# Editing an antibody Fv against TnpV

The target is the TnpV protein from Eubacteriales: MSYLITYTNVNGYLIPNLTFKSGEQMEQLGKYGFLRRDYLKNHKNSLYQVMLLQDTIGGHLLEVDKVARAREEVILKQLEEKEPLSDKEADQMAWVRAANQHRAIAEEIILRELL

The starting Fv is: VH: QVQLVQSGAEVKKPGSSVKVSCKASGGTFSDFDLSWVRQAPGQGLEWMGGIFPAIDVANYAQKFQGRVTITADESTSTAYMELSSLRSEDTAVYYCARHGLMAGLALGIWGQGTMVTVSS VL: DIQMTQSPSTLSASVGDRVTITCRASRDIRSYLAWYQQKPGKAPKLLIYLTKKLQSGVPSRFSGSGSGTEFTLTISSLQPDDFATYYCQQADSSLSYTFGGGTKVEIK

Structure prediction before any mutation:
Amino acid sequence: MSYLITYTNVNGYLIPNLTFKSGEQMEQLGKYGFLRRDYLKNHKNSLYQVMLLQDTIGGHLLEVDKVARAREEVILKQLEEKEPLSDKEADQMAWVRAANQHRAIAEEIILRELL
Amino acid sequence: QVQLVQSGAEVKKPGSSVKVSCKASGGTFSDFDLSWVRQAPGQGLEWMGGIFPAIDVANYAQKFQGRVTITADESTSTAYMELSSLRSEDTAVYYCARHGLMAGLALGIWGQGTMVTVSS
Amino acid sequence: DIQMTQSPSTLSASVGDRVTITCRASRDIRSYLAWYQQKPGKAPKLLIYLTKKLQSGVPSRFSGSGSGTEFTLTISSLQPDDFATYYCQQADSSLSYTFGGGTKVEIK
């Protein structure tokens, strides 16, 4: 694991730039794309390696990240409508705890589908 | 793989209610969004509403607000749609369908449909 | 609710024809647009999600394009199995998931 892009062609004996597009795409991932990547690496490694070799892993992870964040957006809106957050200026600690609880609930829901 | 199996066809009189069930198998029920979609004979698809079982929140299309109730029972992996004050124009096939993260939040899995006929 | 306007409502075509169906949203739905195929007596089948991503098992003659408020479904060379009704659906609204009115593709 010297560098991301030199991984497969350092010695000149091998194929260059197998992950150029996916490398750039992975730099743009948010938390759900990263978590999906780790799931594939740890639990679906054969599939992960094939996607890496075909340079399709980055596109897949960006798609997952995009739709997972859209679903998180929906869940957070619904949670706030059901349980409005307190006034942040009146009690910042209470606001932070409630907001973090909502975010944790949304993440748990999404991860059950994602992993 | 997830499958959605709906309750059987129903014949109802105007003014009554109908409750259609949708049972999920082969996957986790509580963690997915589920929608109800109807289709009157010869007509298009019409989204009625949906439910997010994990947070117990249902949303309804404006047209059906006040007449439709969507609920879920996590212990039996079953969702329900109840439509009240039935009229002849409510004669339709009623589908449940699941939103999926891996299908871009589109409806990737559909039940077989339940025909509800409203006649006097 | 977001209005989805689909055109044409009916389209007559022959096997081998290129078919284009359009869908217009009443507001920007980004790329959260899906296309479904439905045959008589059957539940709809997802063809395309996120505007242009083919669902597993969908033939490559189906393609989607567009963004924002204007979207198209294209069948590059119509096959006998493709005579059906097609629906678009927006999936960007957090509170509703409205469908277009449908396009029936019939044998000419």
């Amino acid at each position: 694991m010297s560098y991301l892009i030199t991984y497969t062609n350092v010695n000149g004996y091998l194929i260059p730039n197998l992950t150029f597009k996916s490398g750039e795409q992975m730099e743009q991932l948010g938390k759900y794309g990263f978590l999906r990547r780790d799931y594939l690496k740890n639990h679906k490694n054969s599939l992960y390696q094939v996607m890496l070799l075909q340079d399709t892993i980055g596109g897949h992870l960006l798609e997952v990240d995009k739709v997972a964040r859209a679903r998180e957006e929906v869940i957070l809106k619904q949670l706030e409508e059901k349980e409005p957050l307190s006034d942040k200026e009146a009690d910042q600690m209470a606001w932070v705890r409630a907001a973090n609880q909502h975010r944790a609930i949304a993440e748990e829901i999404i991860l059950r589908e994602l992993l | 793989q997830v499958q959605l199996v709906q309750s059987g066809a129903e014949v109802k009189k105007p003014g009554s209610s109908v409750k259609v069930s949708c049972k999920a198998s082969g996957g986790t029920f509580s963690d997915f969004d589920l929608s109800w979609v109807r289709q009157a004979p010869g007509q298009g698809l019409e989204w009625m509403g949906g439910i997010f079982p994990a947070i117990d929140v249902a949303n309804y299309a404006q047209k059906f607000q006040g007449r439709v109730t969507i609920t879920a029972d996590e212990s039996t992996s079953t969702a329900y749609m109840e439509l009240s004050s039935l009229r002849s124009e409510d004669t339709a096939v009623y589908y449940c369908a699941r939103h999926g993260l891996m299908a871009g939040l589109a409806l990737g899995i559909w039940g077989q449909g339940t025909m509800v006929t409203v006649s006097s | 609710d977001i209005q989805m306007t689909q055109s044409p409502s009916t389209l007559s075509a022959s096997v081998g024809d290129r078919v284009t169906i359009t869908c217009r949203a009443s507001r920007d739905i980004r790329s959260y647009l899906a296309w479904y195929q439905q045959k008589p007596g059957k539940a709809p089948k997802l063809l395309i999600y996120l505007t242009k991503k083919l669902q597993s098992g969908v033939p490559s003659r189906f393609s989607g394009s567009g963004s924002g408020t204007e979207f198209t479904l294209t069948i590059s060379s119509l096959q006998p199995d493709d005579f059906a009704t097609y629906y678009c659906q927006q999936a960007d609204s957090s509170l509703s998931y409205t469908f277009g009115g449908g396009t029936k593709v019939e044998i000419k």

All structures and binding effects described here are inferred by computation, and none has been measured.

## H:G104T

The edit H:G104T makes the modelled interaction weaker than in the starting design. (H: and L: mark the binder's heavy and light chains, target residues carry no prefix, and each chain is numbered sequentially.) H:G104, in CDR-H3, only grazes V67, and with threonine the complex has no reliable predicted arrangement. The loop may need glycine's small size or backbone freedom. The starting design remains the parent, the best design so far, on which the next edit is made.

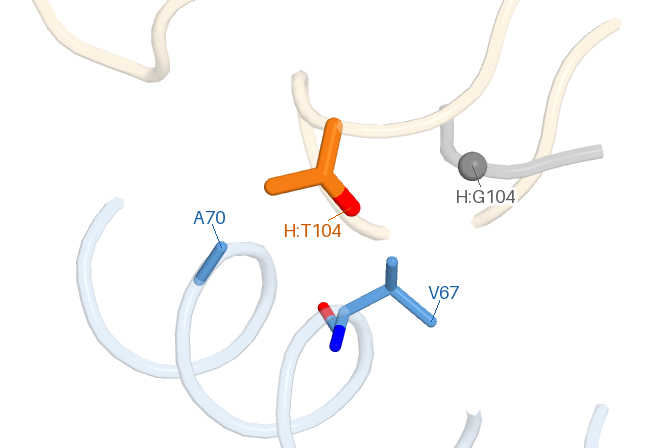
H:G104T is overlaid on the parent's pose near V67 and A70, with the old side chain gray, the new one orange and target residues blue. The close-ups each come from a single predicted structure, whose polar contacts are dashed; the text goes by what most predictions agree on, which may be fewer bonds.

## H:I55A/H:L105Q

Together, H:I55A/H:L105Q is computed to be unfavorable. In the parent, H:I55 of CDR-H2 rests against L79 and makes a backbone hydrogen bond to K82, while H:L105 of CDR-H3 lies along R71. The edited Fv cannot be placed with confidence. Both edits remove nonpolar surface, a plausible cost that cannot be apportioned between them. Neither is kept.

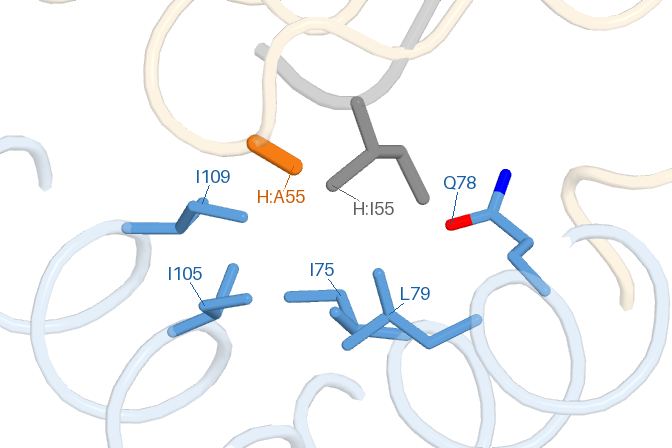
H:I55A is shown with I75, Q78, L79, I105 and I109.

## H:M102L/L:Y32F

With H:M102L/L:Y32F, the modelled interaction gets much stronger. Methionine at H:102 touches V64, whereas leucine meets R36. In CDR-L1, the ring at L:32 keeps K66 and A70 and adds V67. Removing the hydroxyl may let it settle against this largely nonpolar stretch of helix, although neither edit is tested alone. This design becomes the parent.

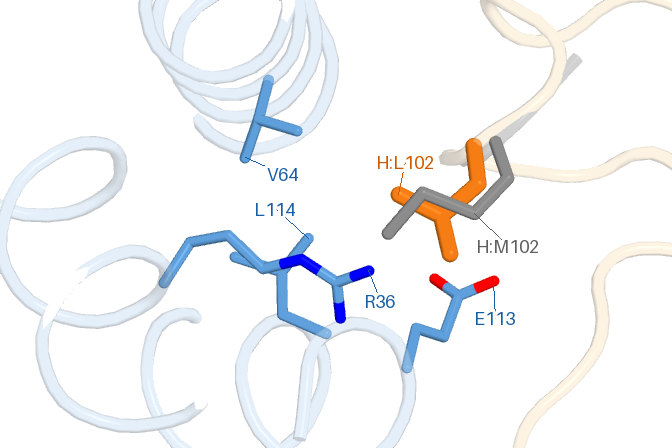
H:M102L is shown with R36, V64, E113 and L114.

## H:F52L

The single edit H:F52L is computed to be favorable and is carried forward. Phenylalanine in this CDR-H2 position lies against V74 and Q78; leucine keeps Q78 and exchanges V74 for I75. Elsewhere, H:D33 gains a hydrogen bond to Q78, H:N59 switches its own from Q78 to E81, and L:S93 gains a backbone hydrogen bond to K77. The smaller, branched side chain probably lets the surrounding loops sit better along the helix.

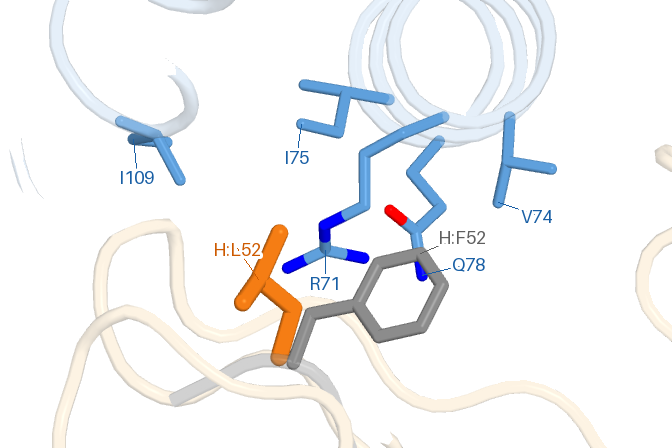
H:F52L appears among R71, V74, I75, Q78 and I109.

## H:V57I/L:L50R

The pair H:V57I/L:L50R weakens the modelled interaction, so the parent stands. Isoleucine at H:57 adds L79 to valine's contacts with Q78 and K82. Arginine at L:50 retains E63 and V67 and forms a salt bridge with E63, but it also brings positive charge close to K66. The hydrogen bond from L:S31 to K66 disappears, and H:D33 and H:L52 lose their hold on Q78. Charge repulsion, disturbance around Q78 or both may outweigh the new contacts.

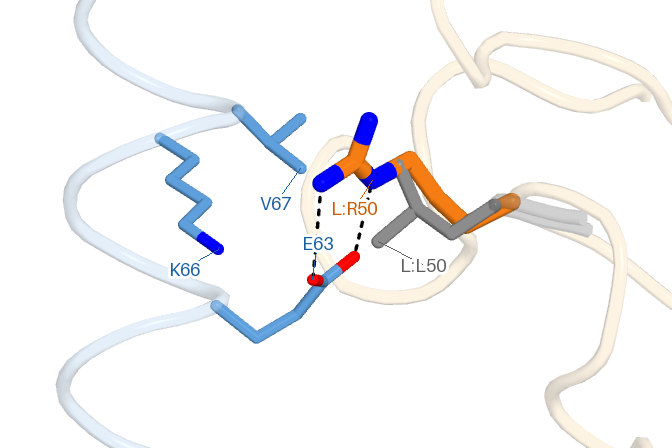
L:L50R is shown beside E63, K66 and V67.

## L:K53N

After L:K53N, the modelled interaction is essentially unchanged. This CDR-L2 lysine lies against E63 and forms a salt bridge with it, while asparagine offers a hydrogen bond. A neutral polar partner apparently suffices, perhaps because pairing charges also carries a cost in shed water. The parent keeps its lysine.

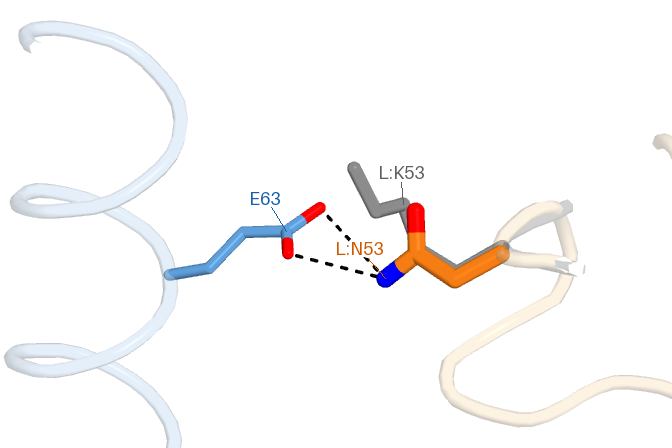
L:K53N is shown beside E63.

## H:V57I/L:Y97L

Combining H:V57I/L:Y97L is computed to be strongly unfavorable, and both edits are dropped. H:I57 again reaches L79, and again H:D33 loses its hydrogen bond to Q78 and H:L52 its packing there. The recurrence suggests that isoleucine crowds this region. In CDR-L3, L:Y97 only brushes V74, and leucine makes no lasting target contact. The tyrosine might support neighboring loops, but its share of the loss is not isolated.

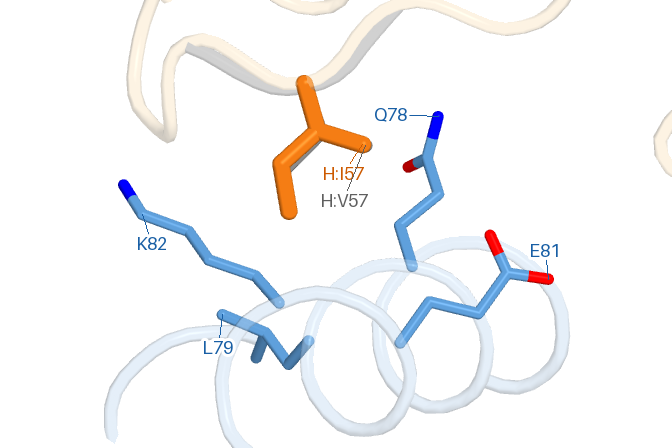
H:V57I appears with Q78, L79, E81 and K82.

## H:D33W/H:L101E

The modelled interaction gets far weaker with H:D33W/H:L101E. In the parent, H:D33 forms a salt bridge with R71 and a hydrogen bond with Q78. H:L101 nestles among V67, A68, R71, E113 and L114, with a backbone hydrogen bond to E113. No dependable pose emerges after the edits. Presumably tryptophan is a bulky substitute for a compact charge partner, while glutamate puts negative charge in a mostly nonpolar site beside E113. The parent is retained.

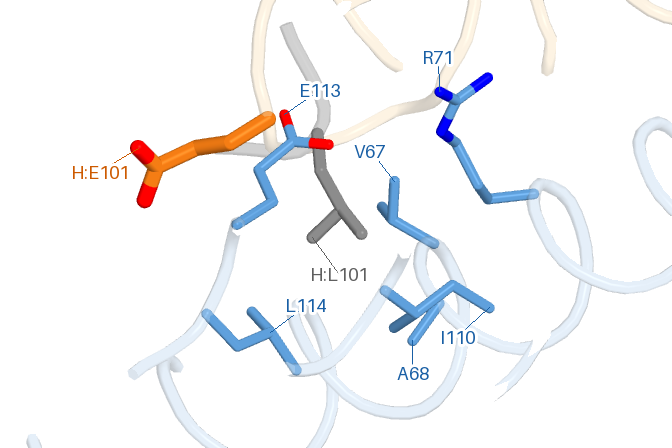
H:L101E is overlaid on the parent's pose among V67, A68, R71, I110, E113 and L114.

## H:L101F/L:S93L

The design with H:L101F/L:S93L is computed to be unfavorable and is set aside. Phenylalanine keeps the neighbors of H:L101 and also reaches V64, but the backbone hydrogen bond to E113 is gone. Leucine at L:93 still touches E73 and keeps the backbone bond to K77, yet cannot reproduce serine's hydrogen bond to E73. Added nonpolar bulk seems not to repay the lost polar contacts.

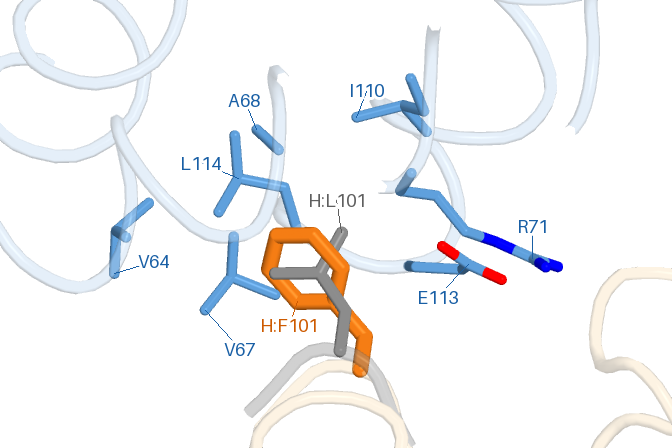
H:L101F is shown with V64, V67, A68, R71, I110, E113 and L114.

## L:T51A

L:T51A is computed to be about neutral. Neither threonine nor alanine at this CDR-L2 position engages the target consistently, which fits the lack of effect. The edit is not carried forward.

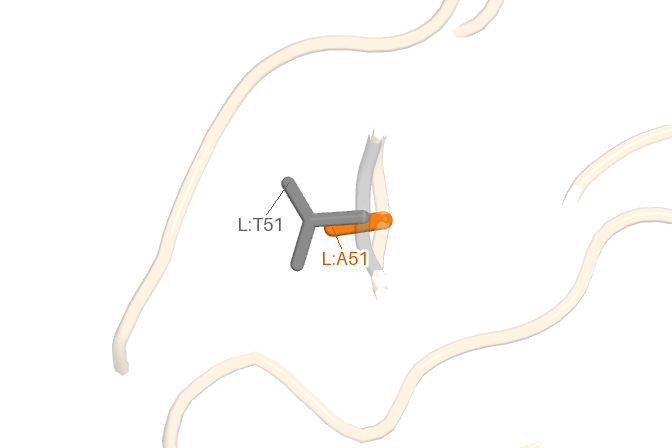
L:T51A is shown with no target residue near enough to draw.

## H:G100D/L:S31N

Making H:G100D/L:S31N leaves the modelled interaction much as it is, and the parent stays. Aspartate at H:100 gives up glycine's marginal contact with E113, while asparagine at L:31 preserves the hydrogen bond to K66. H:L101 loses A68, H:L105 loses V67, and L:S93 loses its hydrogen bond to E73. The contacts do not explain why these losses cost so little.

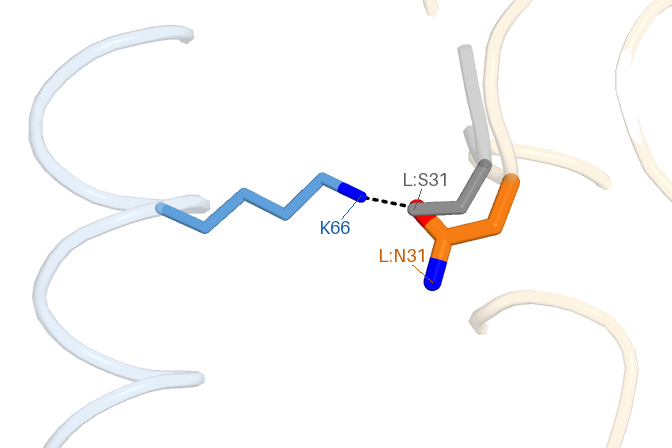
L:S31N is shown beside K66.

## H:D31N/L:S31D

With H:D31N/L:S31D, the modelled interaction gets stronger, and this design becomes the parent. In CDR-H1, asparagine keeps the backbone hydrogen bond to R71 and the packing against R112, but gives up the salt bridge to R112. In CDR-L1, aspartate turns the hydrogen bond with K66 into a salt bridge. Negative charge may be worth more beside K66 than beside R112, though the gain can be credited only to the pair.

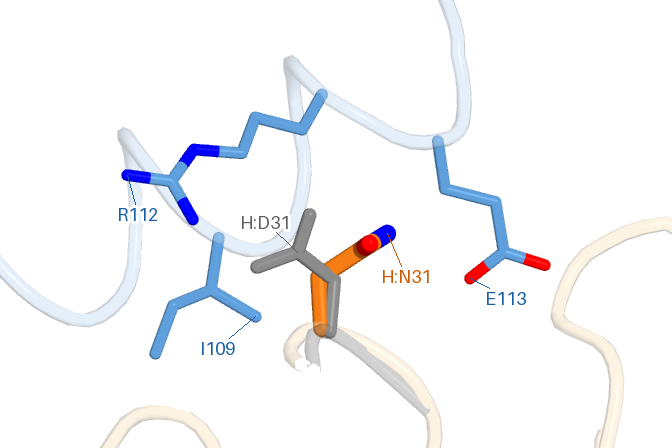
H:D31N appears with I109, R112 and E113.

## H:N59Y/L:F32V

The edits H:N59Y/L:F32V are computed to be unfavorable. In this parent H:N59 hydrogen-bonds to both Q78 and E81, whereas tyrosine merely skims Q78. Valine at L:32, probably too short, loses the ring's contacts with K66, V67 and A70. H:L102 regains R36, but H:L52 loses Q78, H:L105 loses A70, and the salt bridge from L:R30 to E73 breaks. Either edit could account for the decline, and neither is kept.

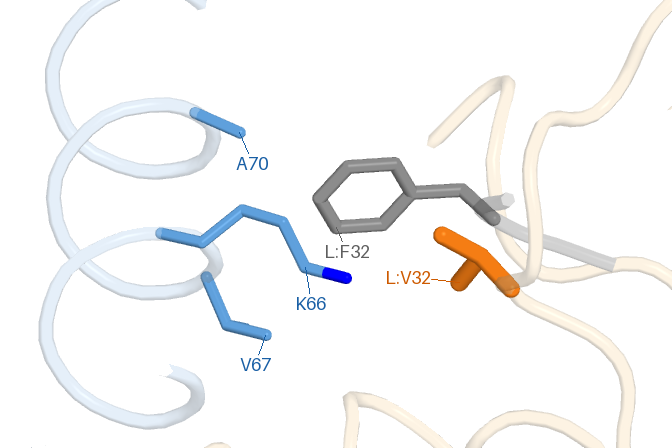
L:F32V is shown with K66, V67 and A70.

## H:N31K/L:Y97P

H:N31K/L:Y97P makes the modelled interaction much weaker and is discarded. Lysine keeps asparagine's contacts with R71 and R112, though its charge may sit poorly near arginines. Proline loses tyrosine's glancing contact with V74 and may distort CDR-L3. The light chain gains contacts with E63 and K66, but H:L52 loses I75 and H:L101 loses V67 and A68. Both designs that replace L:Y97 fare very poorly, hinting at a structural role, although each carries a second edit.

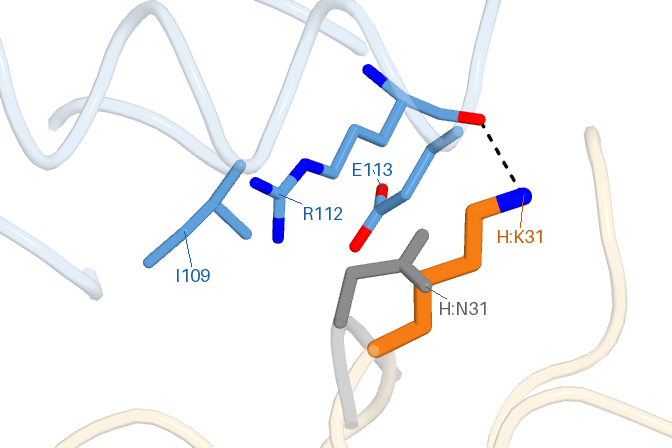
H:N31K is shown with I109, R112 and E113.

## H:N31T

On its own, H:N31T is computed to be roughly neutral. Threonine preserves the contacts with R71 and R112 and adds I109. H:L52 also reaches I109, and H:R98 forms a salt bridge with E113. In exchange, H:F32 leaves E113, H:L52 leaves Q78, and H:D33 loses its salt bridge to R71. Gains and losses appear to cancel, and the parent keeps asparagine.

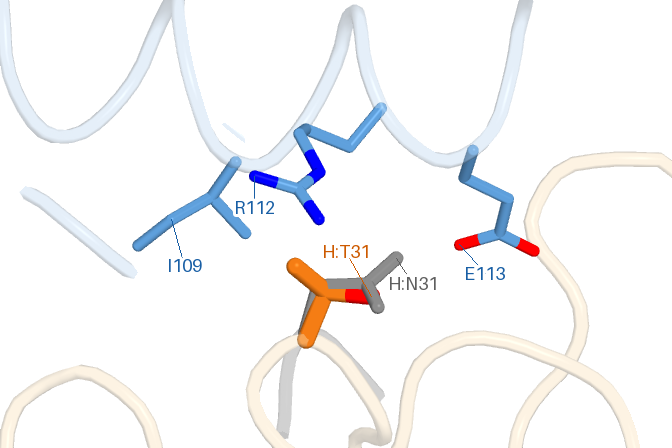
H:N31T appears beside I109, R112 and E113.

## H:G100S/L:K53N

The modelled interaction holds about steady with H:G100S/L:K53N. Serine, like glycine, scarcely reaches E113, and H:L102 picks up R36. Asparagine at L:53 again replaces the salt bridge to E63 with a hydrogen bond, consistent with its neutral effect alone. The parent is unchanged.

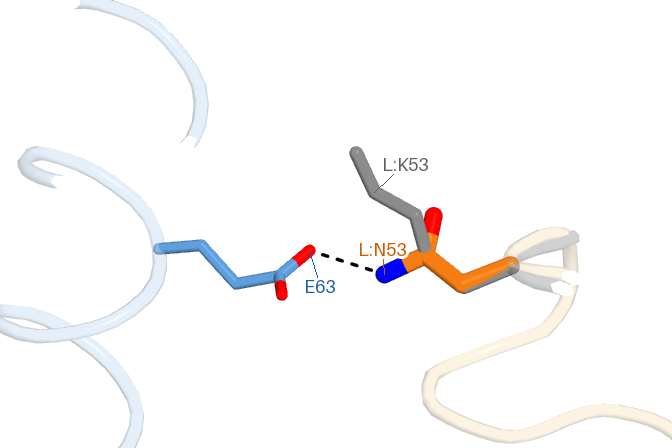
L:K53N is drawn with E63.

## The resulting design

The best design carries H:D31N/H:F52L/H:M102L/L:S31D/L:Y32F. Its modelled interaction is much stronger than that of the starting Fv, and its interface is predicted with confidence.

Its sequence is: VH: QVQLVQSGAEVKKPGSSVKVSCKASGGTFSNFDLSWVRQAPGQGLEWMGGILPAIDVANYAQKFQGRVTITADESTSTAYMELSSLRSEDTAVYYCARHGLLAGLALGIWGQGTMVTVSS VL: DIQMTQSPSTLSASVGDRVTITCRASRDIRDFLAWYQQKPGKAPKLLIYLTKKLQSGVPSRFSGSGSGTEFTLTISSLQPDDFATYYCQQADSSLSYTFGGGTKVEIK

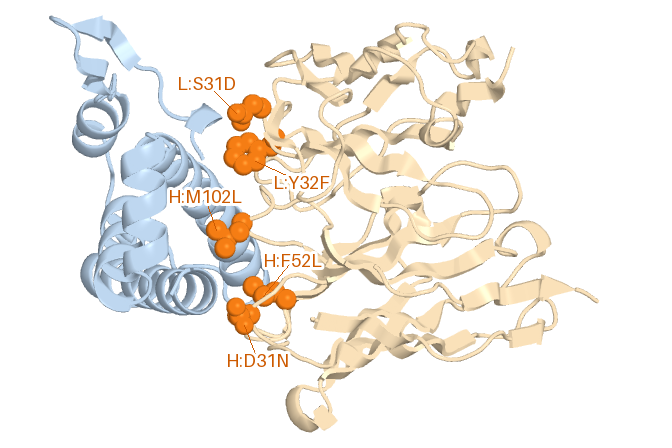
The whole final complex is shown with the target pale blue, the binder pale orange and the side chains that differ from the start as orange spheres.

## What the predictions favor

The predictions favor moderately sized nonpolar side chains against the target's helices. H:L101 and H:L105 cover the surface around V67 and R71, while H:L52, H:I55 and H:V57 cover I75, Q78, L79 and K82. Leucine is preferred to phenylalanine at H:52, the only gain traced to a single edit. A phenyl ring suits L:32, over K66, V67 and A70. It shares its credit with leucine at H:102, whose contact with R36 comes and goes.

Around this packing, the favored polar residues complement their neighbors: L:D31 faces K66, H:D33 faces R71 and Q78, and L:R30 faces E73. Small hydrogen-bonding side chains serve at H:59, beside Q78 and E81, and at L:93, beside E73. Neutral polar residues suffice at H:31 and L:53, and the changes tried at H:100 and L:51 make little difference.

The predictions argue against threonine in place of H:G104. On the less direct evidence of paired edits, they also disfavor replacing L:Y97, adding bulk at H:33, H:57, H:59, H:101 or L:93, and stripping nonpolar surface from H:55, H:105 or L:32. The same caution applies to placing like charge near E113, K66 or R112 through H:101, L:50 or H:31, respectively.